Side-chain changes in a nanobody against a fibronectin type-III domain-containing protein

The target was a fibronectin type-III domain-containing protein from Marinilabiliaceae.

Target sequence: MEKTKYWLMALVITVLLGCEKMEDNYEQYISHRIYSPKVMDLTAHIGYKTALLEWTNPAGDMAQKIEIVYDDVLIHSEELISSYQLTDLELKGYQVFVYTIDQHGNRSVPAQVYIFPSGEEE

Starting nanobody, numbered sequentially along the chain: DVQLVESGGGLVQPGGSLRLSCAYSGSGFRLKFMDWYRQAPGKERELVAGIFVRSTNYADSTNYADSVKGRFTISRDSAKNTVYLQMNSLKPEDTAVYYCNAIFPDSEDAYMYWGQGTQVTVSS

Here is the predicted structure of the unmutated complex.
């Protein structure tokens, strides 16, 4: 899935040894060693200028931390949380990204959800 | 088409300094993270320092591995699409291939790009 995207990134012109096989090494390198496992089932529950994010964390011990990104906001958790409430949102669309971080600081492929908070108070 | 070009690696004596650069080009997508990783022989690749990129009116957010705090400084020149790693008080343990990494979370197909790496050797 994400591996196809990285083929385009591997168009590196090497002056010395003609490393035209970088794409194969690049894919193996990325797929085995540098990605934290991704969260699953990311959903959002919309409220008045809020969104409650929920997801399922990957099994195993590799993922250890969470980062949530939207616009210029970065939320970092030192714990492997499985939910987080966004607050004080503007009444507009946001693309929200959720990453896990492994013990070496590698980020996962992000899970994504689009949200549009409600403007109606309870 | 995104390209990352690292430079600034080399051989340096213990206690010396180097500045690594990572320039990127080619994407219409918005950059959100630029990070430096390193991989020493026989070891896993590890994060060294990172930048969370914010829009022009906000200061970027930076983070560092404990092993380099106080010695390394990451910075960004937005006009040049370049991220720097200033490495001071270098130790033999800092010997590694250093890789820059760029993350564009808005891309439908690709979110992460890597450079080819630049060798840093700290040795007498």
């Amino acid at each position: 899935m994400e591996k196809t995207k990285y083929w385009l990134m591997a168009l590196v012109i090497t002056v010395l040894l003609g490393c035209e096989k970088m794409e194969d090494n690049y894919e193996q390198y990325i797929s085995h060693r540098i990605y934290s496992p991704k969260v699953m089932d990311l959903t959002a529950h919309i409220g008045y200028k809020t969104a409650l994010l929920e997801w399922t964390n990957p099994a195993g011990d590799m993922a250890q931390k969470i980062e949530i990104v939207y616009d210029d906001v970065l939320i970092h958790s030192e714990e492997l949380i499985s939910s987080y409430q966004l607050t004080d949102l503007e009444l507009k669309g946001y693309q929200v990204f959720v990453y896990t971080i492994d013990q070496h600081g590698n980020r996962s492929v992000p899970a994504q959800v689009y949200i549009f908070p409600s403007g109606e108070e309870e | 088409d995104v390209q990352l070009v690292e430079s600034g690696g080399g051989l340096v004596q213990p206690g010396g300094s180097l500045r690594l650069s990572c320039a990127y080009s080619g994407s219409g997508f918005r950059l959100k993270f630029m990070d430096w990783y390193r991989q020493a022989p026989g070891k896993e690749r590890e994060l060294v320092a990172g930048i969370f990129v914010r829009s022009t009116n906000y200061a970027d957010s930076t983070n560092y591995a404990d092993s380099v705090k106080g010695r390394f400084t990451i910075s960004r020149d937005s006009a040049k699409n370049t991220v720097y790693l200033q490495m001071n008080s270098l130790k033999p343990e800092d010997t590694a291939v250093y890789y820059c990494n760029a993350i564009f979370p808005d891309s439908e197909d690709a979110y992460m790009y890597w450079g080819q790496g630049t060798q840093v050797t700290v040795s007498s």

All structures and effects on binding described here were computed, and none was tested by experiment.

In mutant Y111F, predicted target binding diminished. Tyr111, in the nanobody's CDR3, had rested against target Tyr35, Val109 and Pro110, whereas phenylalanine found no lasting contact. The nanobody also shifted, so that its framework residues Tyr37 and Leu47 lost their packing on target Asn106 and Gly105, respectively. Only a hydroxyl had been removed, which suggested that the ring alone could not hold this arrangement. The starting design remained the parent.

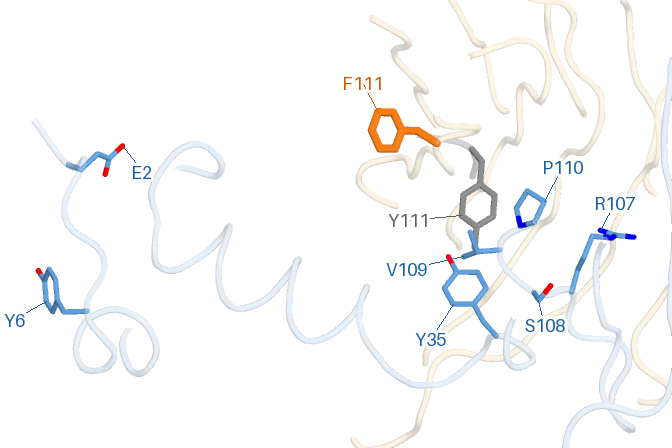
Y111F near target Tyr35, Val109 and Pro110, with the old side chain in gray, the new one in orange and target residues in blue. Throughout, dashed lines are the polar contacts of just the one model drawn; the discussion ignores those that don't recur across predictions.

What was modeled next was D35N with E108R, and the pair appeared to enhance binding. Asp35 in CDR1 had formed a salt bridge with target Arg107, which asparagine only grazed in a shifted pose. Position 108 in CDR3 made no stable contact as either glutamate or arginine. These contacts did not explain the gain, and neither change could be credited alone. The double mutant became the parent.

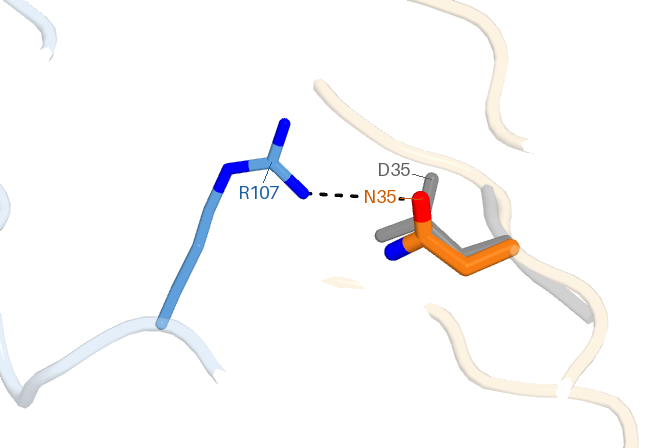
D35N beside target Arg107.

R54K with D106E probably impaired binding, and by a large predicted margin. Arg54 in CDR2 had lain against target Asp72 and hydrogen-bonded to its backbone, while Asp106 in CDR3 had just brushed target Phe97. The mutant could not be placed reliably on the target, so its contacts were unknown. Both changes conserved charge, which pointed to shape or hydrogen bonding, perhaps that of arginine's flat guanidinium group. Neither was kept.

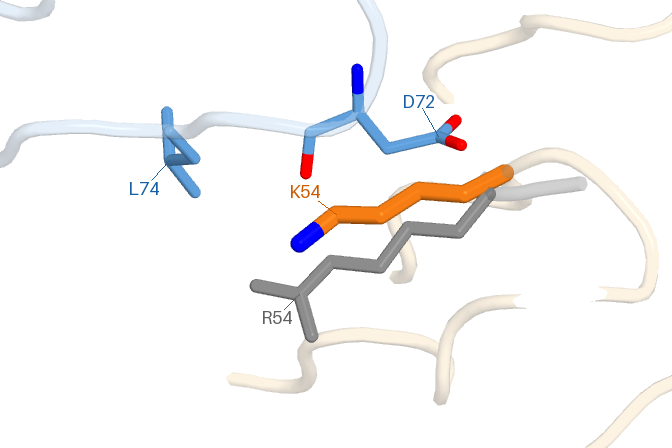
R54K laid onto the parent's pose, beside target Asp72 and Leu74.

In mutant F33L with P105R, predicted binding fell sharply. Phe33 in CDR1 had sat among target Val69, Leu74, Tyr99 and Arg107, and Pro105 in CDR3 had leaned on target Phe97. No convincing complex emerged for the mutant. Leucine may have covered the largely hydrophobic patch less well than a ring, or a long, charged arginine may have been unwelcome beside Phe97. The parent was retained.

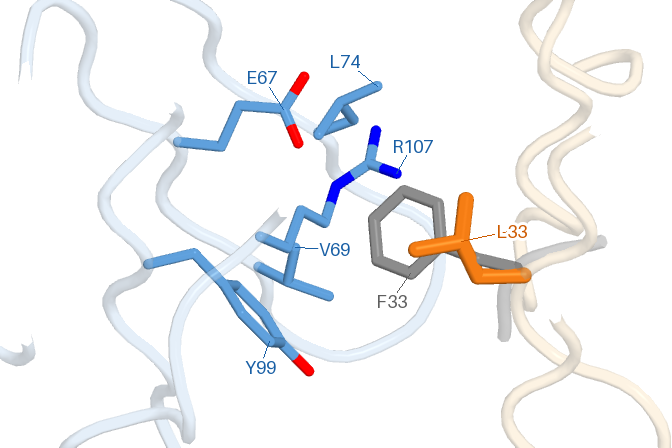
F33L superimposed on the parent's pose, among target Glu67, Val69, Leu74, Tyr99 and Arg107.

P105T was modeled on its own, and it appeared to enhance binding. Threonine packed against Phe97, on a target strand, as proline had, but the overall pose moved. Since the partner stayed the same, the benefit may have come from releasing proline's constraint on the CDR3 backbone while keeping a compact side chain. P105T was carried forward with D35N and E108R.

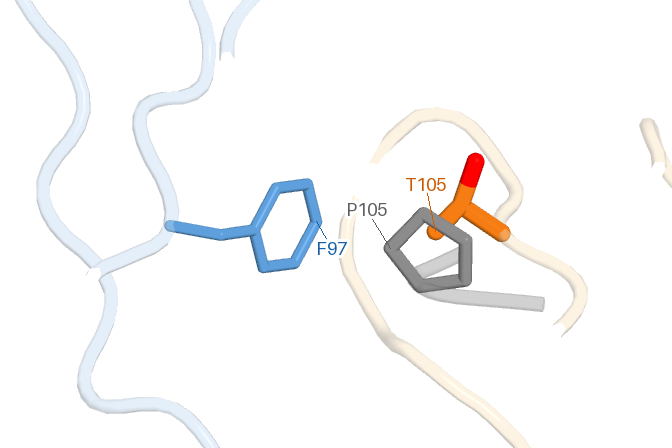
P105T beside target Phe97, with the previous binder laid onto the new pose.

Y111Q probably impaired binding, according to the model. In this parent, the nanobody's Tyr111 made only glancing contact with target Cys19 and Met22. Glutamine held no persistent contact, and the pose shifted. So little direct contact hardly accounted for the loss, although tyrosine may have helped to position CDR3 in a way that neither phenylalanine nor glutamine could. Tyr111 stayed.

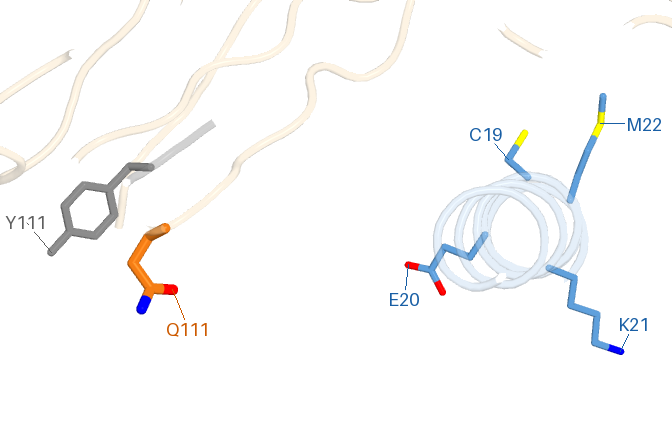
Y111Q near target Cys19, Glu20, Lys21 and Met22.

In mutant F29Y with Y113H, predicted binding was essentially preserved. Neither position 29 in CDR1 nor position 113 in CDR3 engaged the target steadily, before or after the changes. That presumably explained why more polar rings were tolerated but brought no advantage. The parent was left as it was.

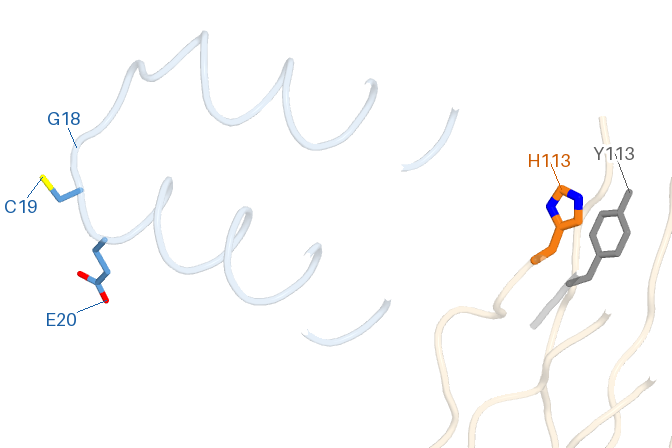
Y113H with target Gly18, Cys19 and Glu20.

The next model combined F52Y with Y113G, and these appeared to impair binding severely. Phe52 in CDR2 had covered target Val69, Asp72, Val73 and Leu74, while the nanobody's Tyr113 had no regular partner on the target. The mutant gave no dependable pose. An added hydroxyl may have been hard to accommodate on that mostly nonpolar surface, but glycine could also have loosened CDR3. Both changes were dropped.

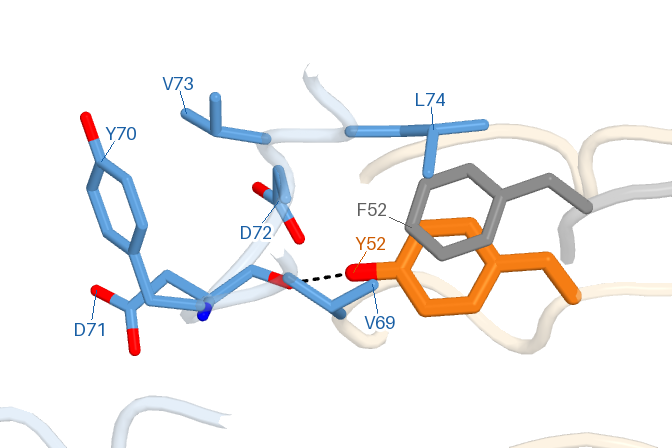
F52Y beside the target stretch from Val69 to Leu74.

F33H probably impaired binding, with a large computed loss. The nanobody's Phe33 had packed against target Val69, Leu74, Tyr99 and Arg107, and with histidine there the binding orientation became uncertain. As a single change, this isolated the importance of position 33. The smaller, polar imidazole was likely a poor substitute for a phenyl ring against valine and leucine, and Phe33 was kept.

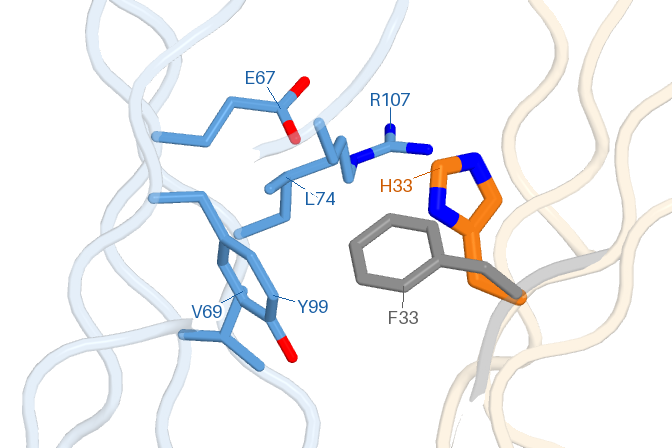
F33H placed in the parent's pose, with target Val69, Leu74, Tyr99 and Arg107.

In mutant I103V, predicted binding was greatly diminished. Ile103 in CDR3 had only lightly touched target Tyr99 and Arg107, yet shortening it by one carbon left no well-defined complex. The target contacts seemed too slight to explain this. Isoleucine may instead have supported neighboring nanobody side chains or the base of the loop, and it remained in the parent.

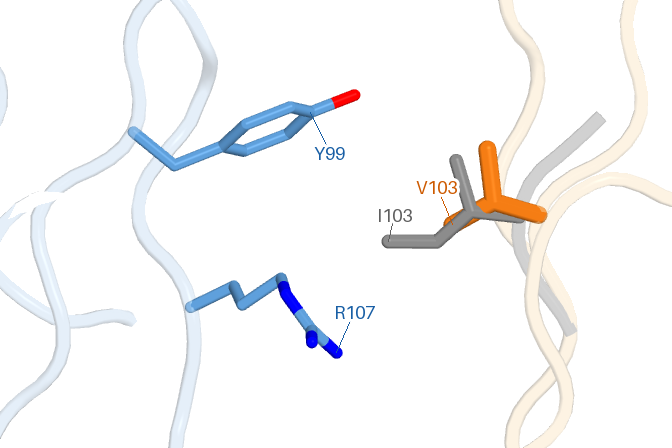
I103V laid onto the parent's pose, near target Tyr99 and Arg107.

What was modeled in this case was F52W with Y111N, and it appeared to weaken binding greatly. The nanobody's Phe52 had fitted against target Val69, Asp72, Val73 and Leu74, and its Tyr111 had skimmed target Cys19 and Met22. The new pose was too uncertain to interpret. The indole may have been too large for the site, but replacing Tyr111 had already been costly by itself, so the blame could not be assigned. The pair was discarded.

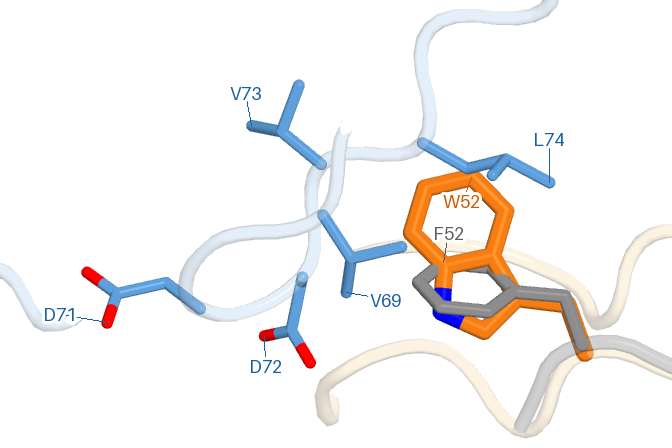
F52W overlaid on the parent's pose, against target Val69, Asp71, Asp72, Val73 and Leu74.

F33Y with R54G probably impaired binding, and the predicted drop was steep. The first change added a hydroxyl to the ring lying on target Val69, Leu74, Tyr99 and Arg107. The second removed the arginine that had packed on target Asp72 and bonded to its backbone. No trustworthy placement was found, and either a crowded hydroxyl or a more flexible, less anchored CDR2 could have been responsible. The parent stood.

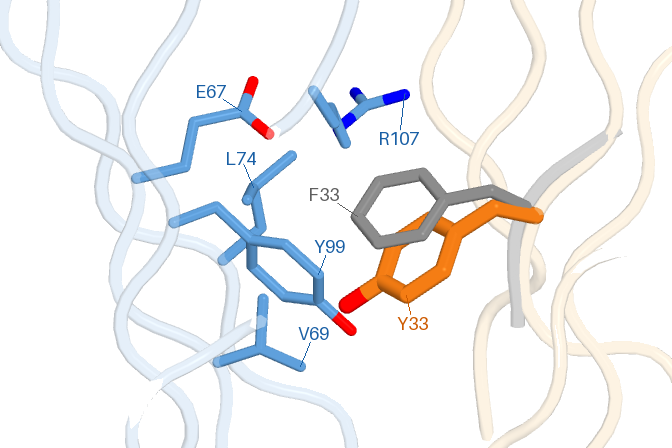
F33Y in the parent's pose, among target Glu67, Val69, Leu74, Tyr99 and Arg107.

In mutant N35H with T105F, computed binding was much reduced. The nanobody's Asn35 had just reached target Arg107, and its Thr105 had rested on target Phe97. Pairing a new phenyl ring with Phe97 was chemically plausible, but the mutant settled into no reliable pose. Both changes replaced a small side chain with a ring, so crowding at either site was a possible cause. Neither was carried forward.

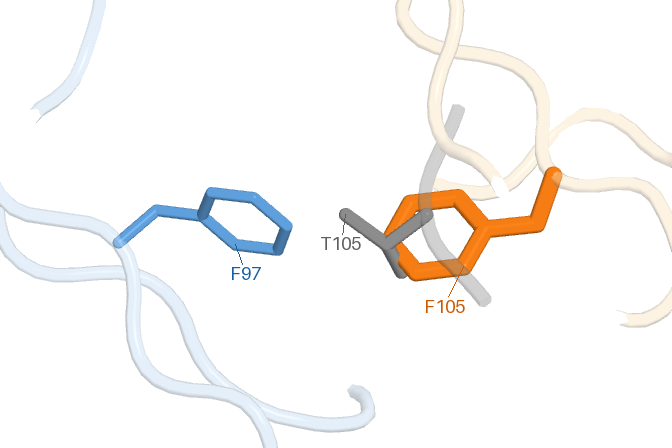
T105F beside target Phe97.

F33Y and F52W were then modeled together, and they appeared to impair binding heavily. The parent's two phenylalanines had shared target Val69 and Leu74, with Phe33 also reaching target Tyr99 and Arg107, and Phe52 reaching target Asp72 and Val73. With both enlarged, no clear binding mode remained. This fitted a patch with little room for extra bulk or polarity, although neither change had been examined alone. Both phenylalanines were retained.

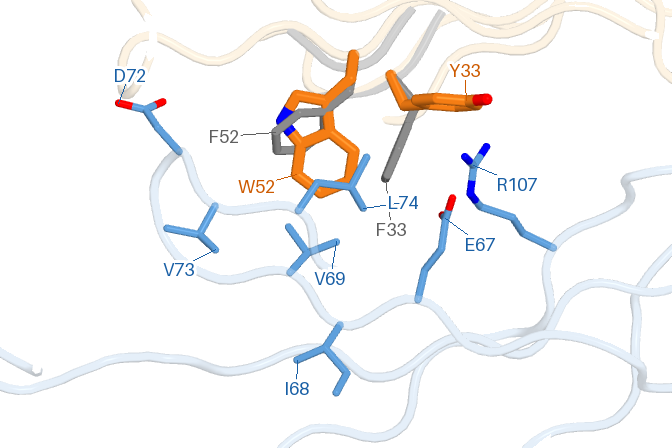
F52W and F33Y laid onto the parent's pose, with target Val69, Asp72, Val73, Leu74 and Arg107.

I103Y probably impaired binding, to a large degree in the model. Isoleucine's marginal contact with target Tyr99 and Arg107 might have suggested space to fill, but the tyrosine mutant could not be positioned with confidence. Together with the valine result, this implied that nanobody position 103 needed a particular shape. The change was rejected.

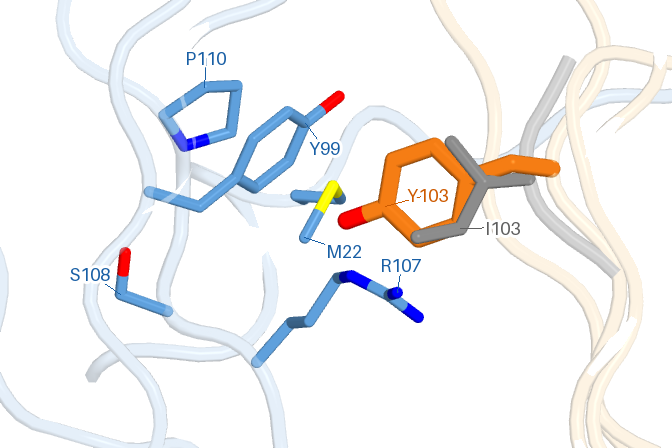
I103Y superimposed on the parent's pose, near target Met22, Tyr99, Arg107, Ser108 and Pro110.

In mutant I103F, predicted binding dropped steeply. Isoleucine's light contacts with target Tyr99 and Arg107 again gave way to an unresolved pose, so tyrosine's hydroxyl was unlikely to have been the whole problem. With one smaller and two aromatic replacements all disfavored, a close steric fit was the simplest inference. Ile103 was kept.

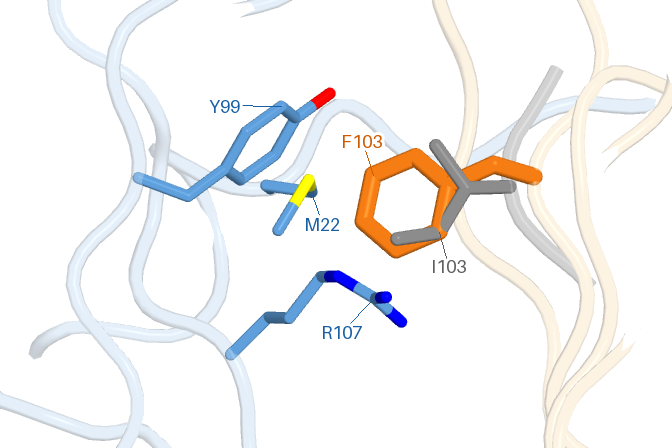
I103F placed in the parent's pose, near target Met22, Tyr99 and Arg107.

What was modeled here was K32L with D109N, and the pair appeared to enhance binding. Lys32 in CDR1 had hydrogen-bonded to the backbone of target Asp71, whereas leucine packed on target Val69, joining the nanobody's Phe33 and Phe52. In CDR3, Asn109 kept the hydrogen bond that aspartate had made to target Gln112. Elsewhere, nanobody Phe33, Thr105 and Ala110 lost their packing on target Tyr99, Phe97 and Pro110, respectively. Fuller hydrophobic cover of Val69 may have outweighed those losses, or a neutral amide may have been cheaper to bury than a carboxylate, but the two effects were not separated. Both changes were adopted.

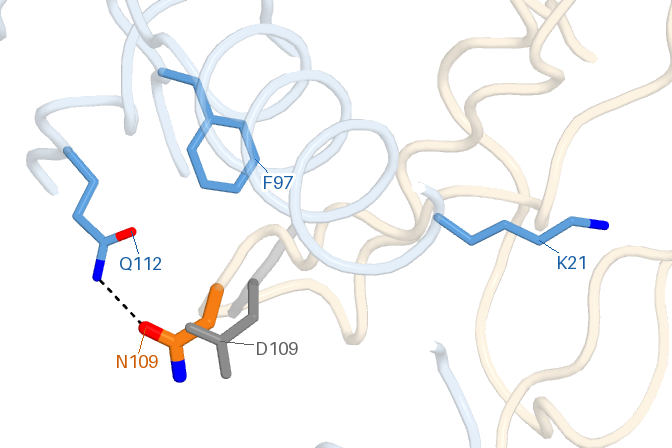
D109N with target Lys21, Phe97 and Gln112.

That mutant was the best design overall. It carried K32L, D35N, P105T, E108R and D109N, had a confidently modeled interface, and was predicted to bind far better than the starting nanobody.

Final sequence: DVQLVESGGGLVQPGGSLRLSCAYSGSGFRLLFMNWYRQAPGKERELVAGIFVRSTNYADSTNYADSVKGRFTISRDSAKNTVYLQMNSLKPEDTAVYYCNAIFTDSRNAYMYWGQGTQVTVSS

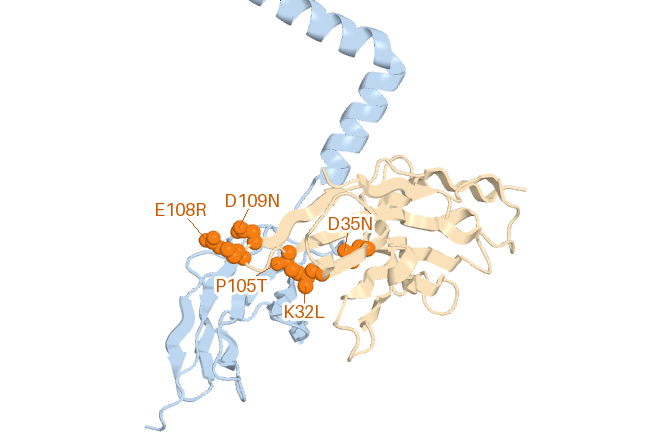
The whole final complex, with the target in pale blue, the nanobody in pale orange and the side chains that differ from the start as orange spheres.

The predictions favored, first, nonpolar cover for the target's strand residues Val69 and Leu74, supplied by nanobody Phe33 and Phe52, with Leu32 joining them on Val69. Beside this patch, nanobody Arg54 and Tyr58 packed on target Asp72, and Ser55 hydrogen-bonded to it. A neutral Asn35 on the nanobody sufficed as a hydrogen-bond partner for target Arg107, and neither of the starting salt bridges survived. The framework also took part, although it was never varied: its Tyr37 and Leu47 bonded to the backbone of target Gly105 and His104, its Arg45 and Tyr99 engaged target His32, and its Gln116 bonded to target Tyr29.

In CDR3, the models preferred isoleucine at 103, a compact threonine at 105 and tyrosine at 111, even though none was a firm contact in the final complex. The direct contacts came from the Arg108 backbone and Asn109, hydrogen-bonding to target Gln95 and Gln112, and from Ala110 and Met112, packing on target Phe97 and Tyr35. The clearest things to avoid were histidine at nanobody position 33, a smaller or aromatic residue at 103, and replacement of Tyr111. On the weaker evidence of paired changes, the predictions also argued against larger or more polar rings at 33 and 52, leucine at 33, loss of Arg54, and bulky side chains at 35 or 105.